The starting design was a 78-residue minibinder that lay against a bacterial L-asparaginase N-terminal domain-containing protein. All structures and outcomes described here were computed by a model, and none was measured.

Target sequence: MVSGEEGAPKEILPLNDVAVINVEPGLANPKSARAIFDLCLQNNPKALVLSTYASGALPDAFTPLISEFSKRDTPVFVVAGNYGSDHGIQTIDYRTQVGPIKAGATLLRDVNVKHLPDVAQAVQSAINQGLTGEALKQAIVEKFGTPVEVAK

Starting binder sequence: MSDFDYDDFKFEIYFYKGNGTVHLNVVASGFLKTVTVTLTVNGREFTFRIENEDLDFEDMLERLLRKAQRRWREAVRD

Backbone model:
């Protein structure tokens, strides 16, 4: 628990290893996005998994919120919100993906929103092995891959 | 009236630790001024709703999540 400041968590929830946020694309309102992320952030998870748009793009409101997780050395993984495919985010085609990456998010290549439970379990398994922060990130990247940057 | 966004939306939050799972499903209706949170802890459901409140959306959400948090801690501790 963090002492003494505004917005400091009053309690840490008992299940605080992996937080997963699956939001519909219409949730671009900054106040609503902040409230959702603050709940997860106050729970002090060891990793966040986030799904929103089919391409893995995120509303602009999410970028500063992802940065807050990065400041805590908490990996943020993004999976594609593409239920109709067995693939995740294959390429970094453009700017719709750049904001999240600059904020510290890791886009996953081989999984999408229908695999969220599998991703969460893989992240939990890595945490059980004692991995956190960058080591946790690298283990998940090794398992699911990251998109290939395309020179367009 | 508060000035928070009353747009309709839906989102899910999952929390994991080991084999334990908590699922929060949140549905908001701006037209009805309702927020419903469904908490599922290892298959057991709890539903919390606030409607017709003259409160900021963030206040309503925090209030519902605190209720869910209490149920969550009680259900998972065992």
């Amino acid at each position: 628990m963090v002492s003494g400041e505004e917005g400091a968590p009053k309690e840490i929830l008992p299940l605080n290893d992996v937080a997963v946020i699956n939001v519909e694309p219409g949730l671009a309102n900054p106040k609503s996005a902040r409230a959702i992320f603050d709940l997860c952030l106050q729970n002090n998870p060891k990793a966040l998994v986030l799904s929103t748009y089919a391409s893995g793009a995120l509303p602009d409101a999410f970028t500063p919120l992802i940065s807050e997780f990065s400041k805590r050395d908490t990996p943020v993984f993004v999976v594609a919100g593409n239920y109709g495919s067995d693939h995740g985010i294959q390429t970094i085609d453009y700017r719709t993906q750049v904001g999240p990456i600059k904020a510290g998010a890791t886009l996953l290549r081989d999984v999408n929103v229908k695999h969220l439970p599998d991703v969460a379990q893989a992240v939990q398994s890595a945490i059980n092995q004692g991995l956190t922060g960058e080591a946790l990130k690298q283990a998940i990247v090794e398992k699911f891959g990251t998109p290939v940057e395309v020179a367009k | 009236m508060s000035d928070f966004d009353y747009d309709d939306f839906k989102f899910e939050i999952y929390f994991y630790k080991g084999n334990g799972t908590v699922h929060l499903n949140v549905v908001a209706s701006g037209f009805l001024k309702t927020v419903t949170v469904t908490l599922t802890v290892n298959g057991r459901e709890f539903t919390f709703r606030i409607e017709n409140e003259d409160l900021d959306f963030e206040d309503m959400l925090e209030r519902l999540l605190r209720k869910a948090q209490r149920r969550w801690r009680e259900a998972v501790r065992d």

The binder's first strand formed backbone hydrogen bonds with target D17, V18, V20, N22 and E24, while its F11, I13 and F15 reached toward a neighboring target helix. The binder's second helix covered that helix and the target loop from E11 to L15.

The first replacement, L61Q, changed a second-helix leucine that only grazed target A35. By the model's reckoning, the variant was a far weaker binder than the starting design, which remained the running best. No reliable pose emerged, but a polar amide may have been costly to bury beside a largely nonpolar helix face.

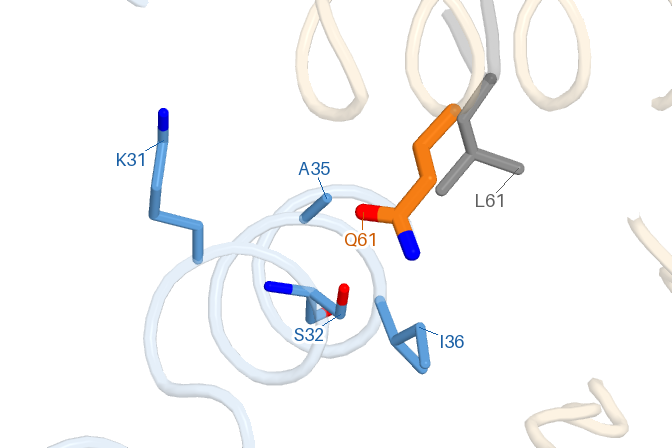
L61Q laid onto the earlier pose near target S32, A35 and I36, with the old side chain gray, the new one orange and target residues blue. Here and below, any dashes link polar atoms that lie close in one sampled model; a bond that most other predictions lack is treated as absent in the text.

F15H replaced a first-strand phenylalanine that rested against target L15, A19, C40 and N43. The result was likely a poorer binder than the running best. The model could not place it with confidence. Histidine keeps a ring but is smaller and more polar, which probably suited this mostly hydrophobic patch less well.

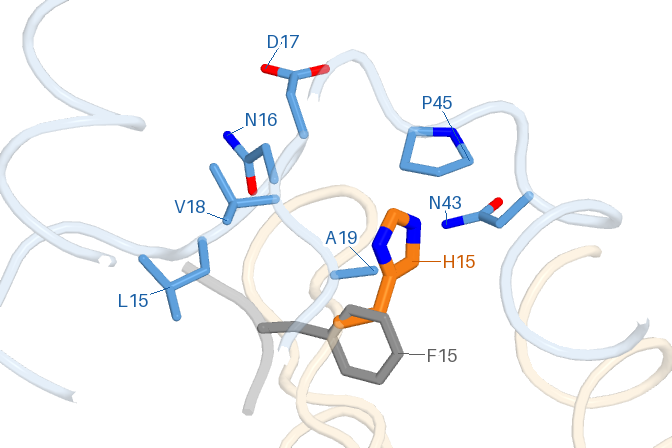
F15H beside target L15, A19 and N43.

The next variant combined D3P, at a first-helix position without steady target contact, with Q69M, at a second-helix glutamine touching target L13. It was predicted to hold the target more loosely than the running best. Its pose was uncertain, and neither replacement could be singled out as the cause.

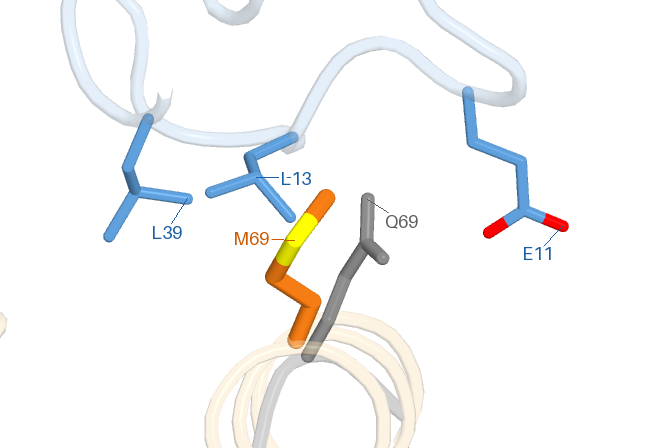
Q69M laid onto the earlier pose near target E11, L13 and L39.

Y16I and E62R came together. In the first strand, Y16 made backbone hydrogen bonds with target D17 and V18 and leaned on V18, V20 and A120; in the second helix, E62 had no lasting contact. The model rated this variant a far stronger binder, and it became the running best, carrying both replacements forward. I16 kept the backbone bonds without the tyrosine's packing, while R62 lay against target A35 and formed a salt bridge with D38. Binder F15 also gained contact with target L39. Reversing a negative charge near an aspartate plausibly helped, although neither replacement was tested alone.

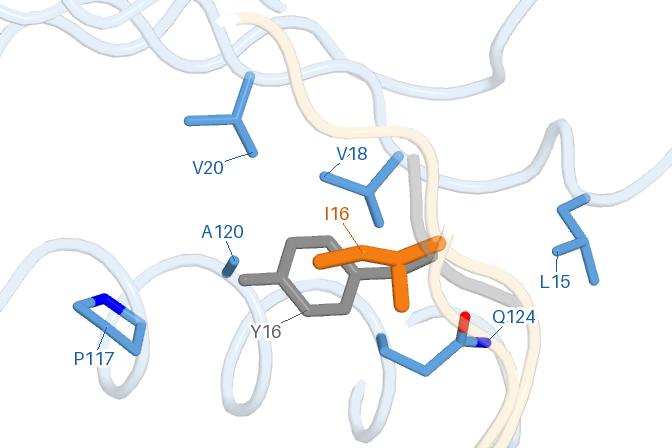
Y16I beside target V18, V20 and A120.

W72R replaced a second-helix tryptophan that covered target L13 and P14 and hydrogen-bonded to the P14 backbone. This was likely a much poorer binder than the running best. No dependable pose was found. A flexible, charged arginine presumably could not supply the broad nonpolar face that the indole had offered the loop.

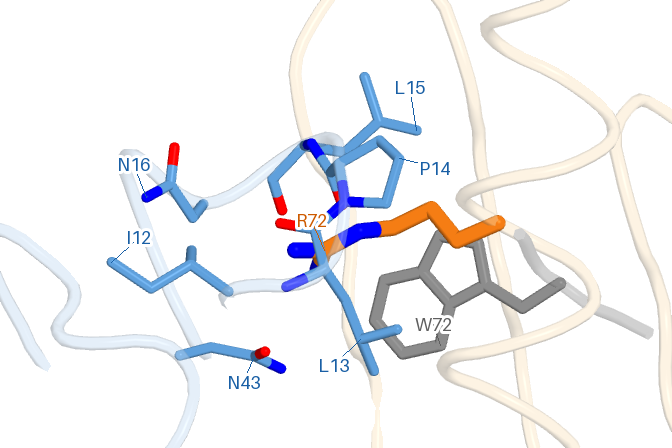
W72R laid onto the earlier pose near target L13, P14 and L15.

D8T changed a loop residue that brushed target L27, and the accompanying F15T removed the ring touching target A19, L39, C40 and N43. Afterward, the binder was expected to hold on far more loosely than the running best. Its placement was unresolved. Loss of the large hydrophobic side chain would agree with the F15H result, though D8T may have contributed.

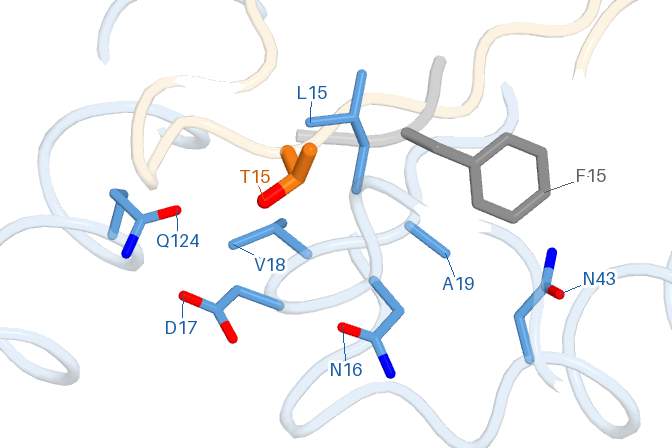
F15T laid onto the earlier pose near target L15, A19 and N43.

L61A shortened a leucine that, in the running best, sat against target S32 and A35. By the model's estimate, the variant was a far weaker binder. A61 still touched target A35, but the pose shifted: binder Q69 and W72 gained contacts on the target loop, while E58 and R62 lost their packing on target K31 and A35. The leucine's bulk may have helped seat one helix against the other.

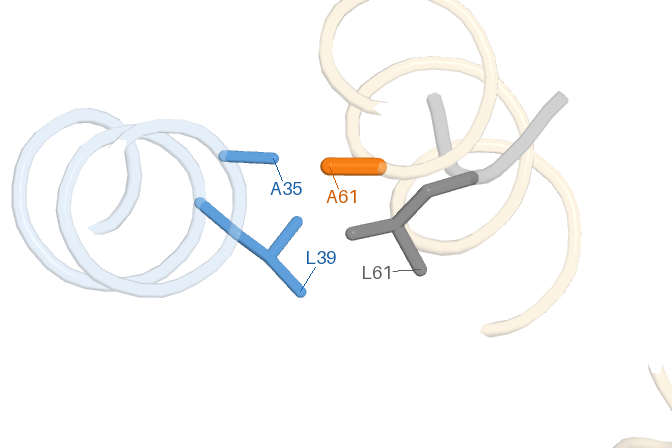
L61A near target A35 and L39, with the old binder laid onto the new pose.

K17R altered a first-strand lysine lying against target L15 and D17. It gave what was likely a much poorer binder than the running best. Arginine kept both contacts and added a salt bridge to target D17, yet hydrogen bonds from binder K10, G18 and W72 to target E24, Q124 and P14 disappeared. Accommodating the larger group apparently cost more than the new ion pair returned.

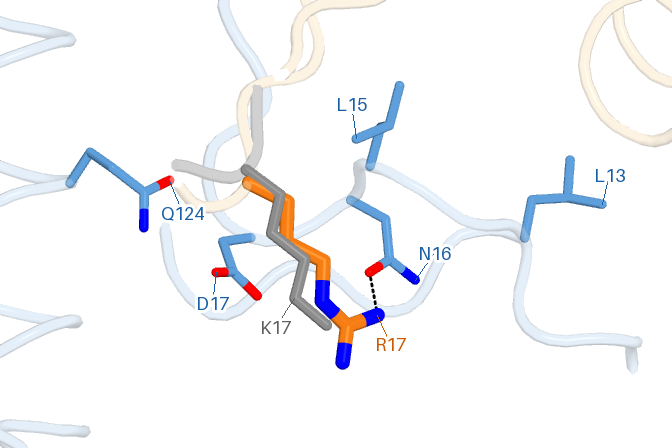
K17R beside target L15, D17 and Q124.

G20I added a branched side chain at a second-strand glycine that scarcely reached target L15. The modelled hold was far looser than that of the running best. The isoleucine found no stable partner, and binder K10, L61 and Q69 lost contacts with target E24, S32 and L13. Glycine's small size or backbone freedom may have been important to the local fold.

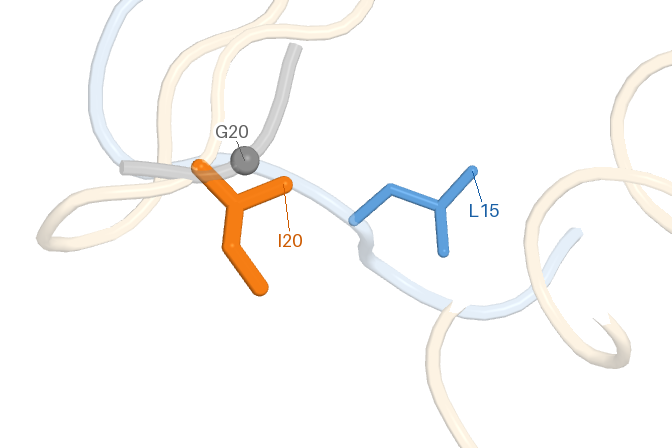
G20I beside target L15.

F15V and I16M changed adjacent strand residues, the first touching target A19, L39, C40 and N43, the second bonded through its backbone to target D17 and V18. The model judged the variant a far weaker binder than the running best. It yielded no trustworthy pose. Valine may have been too small to stand in for phenylalanine despite being nonpolar, but the methionine's effect could not be separated.

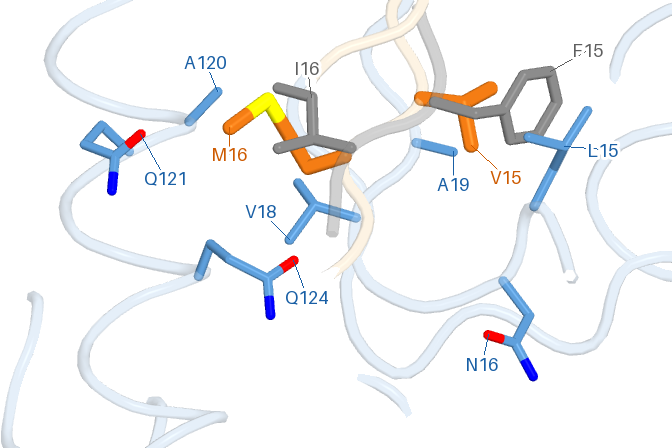
F15V and I16M near target L15, V18, A19 and A120.

F9M and F57K removed two rings: first-strand F9 touched target L27 and N29, and second-helix F57 touched target N29 and S32. The pair likely made a much poorer binder than the running best. In a shifted pose, M9 retained only target L27, K57 had no steady contact, and binder E58 and L61 lost target K31 and S32. Reduced packing around the start of the target helix was a possible cause.

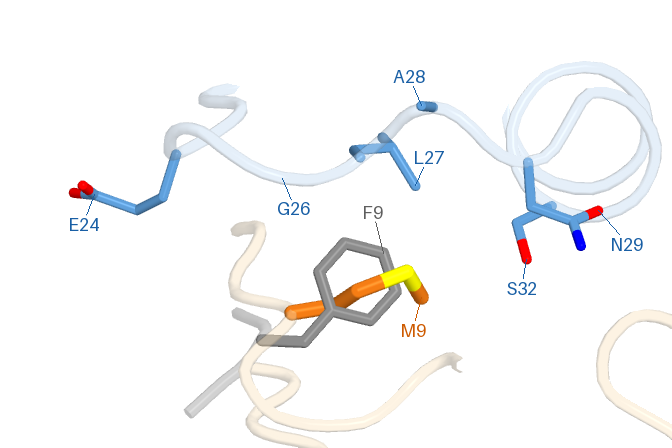
F9M beside target L27, N29 and S32.

L24Y enlarged a second-strand residue in marginal contact with target L39, while R62I replaced the arginine that touched target A35 and paired with D38. After these replacements, the binder was predicted to grip far more loosely than the running best. The model settled on no clear arrangement. Isoleucine could not preserve the salt bridge, and tyrosine may also have crowded the interface.

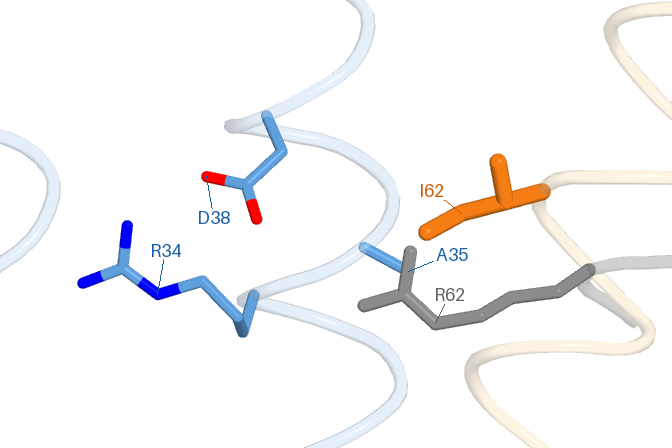
R62I beside target R34, A35 and D38.

K17R was then paired with R73K. The lysine touched target L15 and D17, and the second-helix arginine formed a salt bridge with target E11. By the model's reckoning, this variant was far weaker than the running best. R17 kept its packing and hydrogen-bonded to the target P14 backbone, but K73 lost hold of target E11. As with K17R alone, binder K10 and G18 lost hydrogen bonds, suggesting that arginine at position 17 again disturbed the fit.

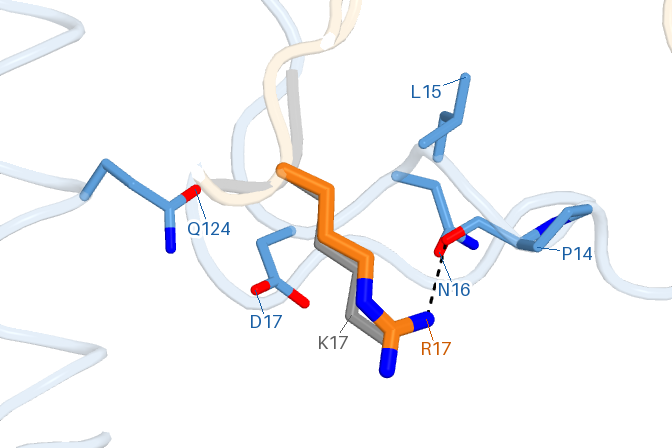
K17R beside target P14, L15 and D17.

Y14K replaced a first-strand tyrosine that met target V20 through both backbone and side chain, and L61H replaced the leucine against target S32 and A35. Together they likely gave a much poorer binder than the running best. No pose could be assigned confidently. A polar residue at position 61 echoed L61Q, although the lysine could have shared responsibility.

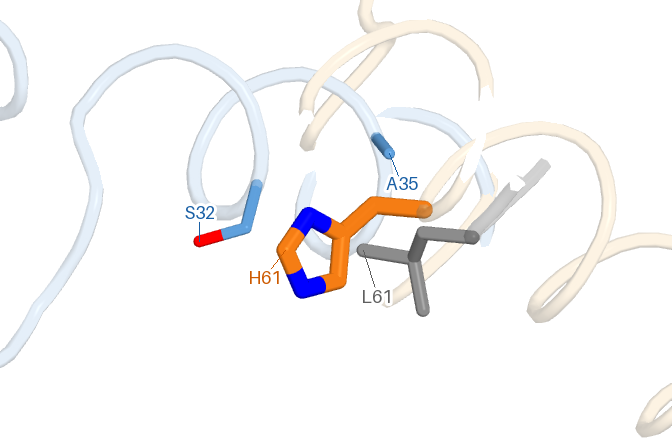
L61H laid onto the earlier pose near target S32 and A35.

F9L, on its own, changed the phenylalanine touching target L27 and N29. The binder was predicted to hold on more tightly than the running best, and the replacement was carried forward. L9 kept target L27 as the pose shifted. Binder F11, F15 and I16 gained packing on target V23, L13 and V18, while contacts with target A19, K31 and S32 were lost. A smaller hydrophobic residue may have let the strand settle better; any similar benefit from methionine could have been masked by F57K.

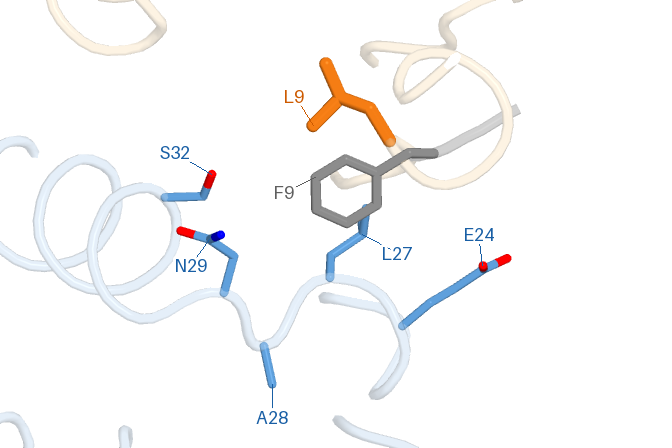
F9L beside target L27, N29 and S32.

Y14D and L61I changed the tyrosine on target V20 and the leucine that now touched target A35 and I36. The model rated the variant a stronger binder, and it became the running best. D14 kept the backbone bond to target V20, while I61 only skimmed target L39. The pose moved again: binder L9 met target K31 and S32, and binder K10 hydrogen-bonded to S32, but E12 lost its bonds to target N22 and F11 left target V23. These mixed changes did not clearly explain the gain or assign it to either replacement.

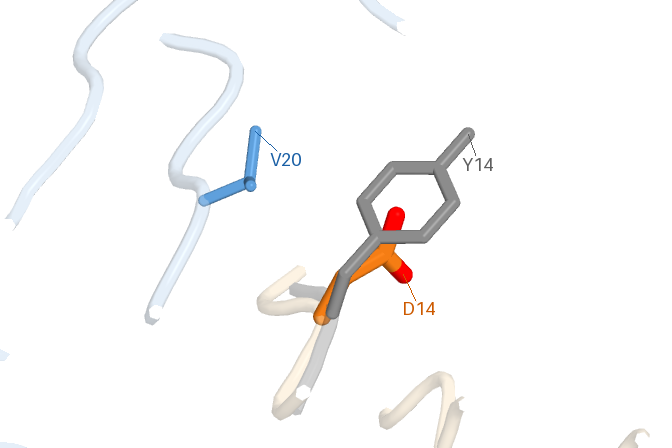
Y14D beside target V20.

That variant was the best overall. It carried F9L, Y14D, Y16I, L61I and E62R, had a confidently modelled interface, and was predicted to bind far better than the starting design.

Final binder sequence: MSDFDYDDLKFEIDFIKGNGTVHLNVVASGFLKTVTVTLTVNGREFTFRIENEDLDFEDMIRRLLRKAQRRWREAVRD

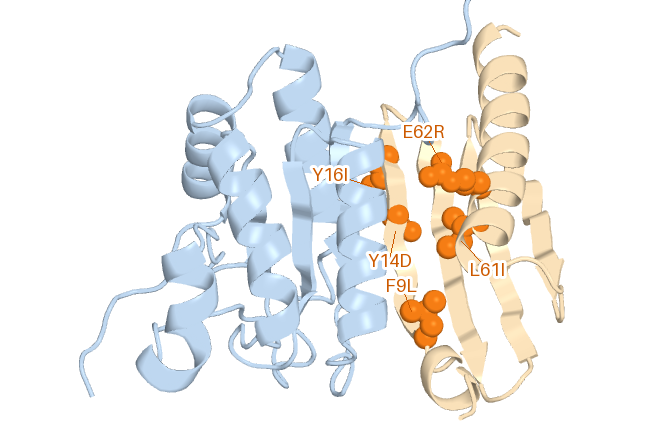
The final complex, with the target pale blue, the binder pale orange and side chains that differ from the start as orange spheres.

The predictions favored a binder strand paired with target D17, V18 and V20 through the backbone at positions 14 and 16, where tyrosines proved dispensable. They favored hydrophobic F11 and I13 against target I36 and L39, phenylalanine at position 15, and tryptophan at 72 over the target loop around L15. Leucine was preferred at binder position 9, lysine at 17, glycine at 20 and a bulky aliphatic residue at 61. Arginine at 62 accompanied the largest gain, although in the final pose it lay near the like-charged target K10 and no longer paired with D38. The predictions disfavored polar or small side chains at binder positions 15 and 61, arginine at 17 or 72, and isoleucine at 20.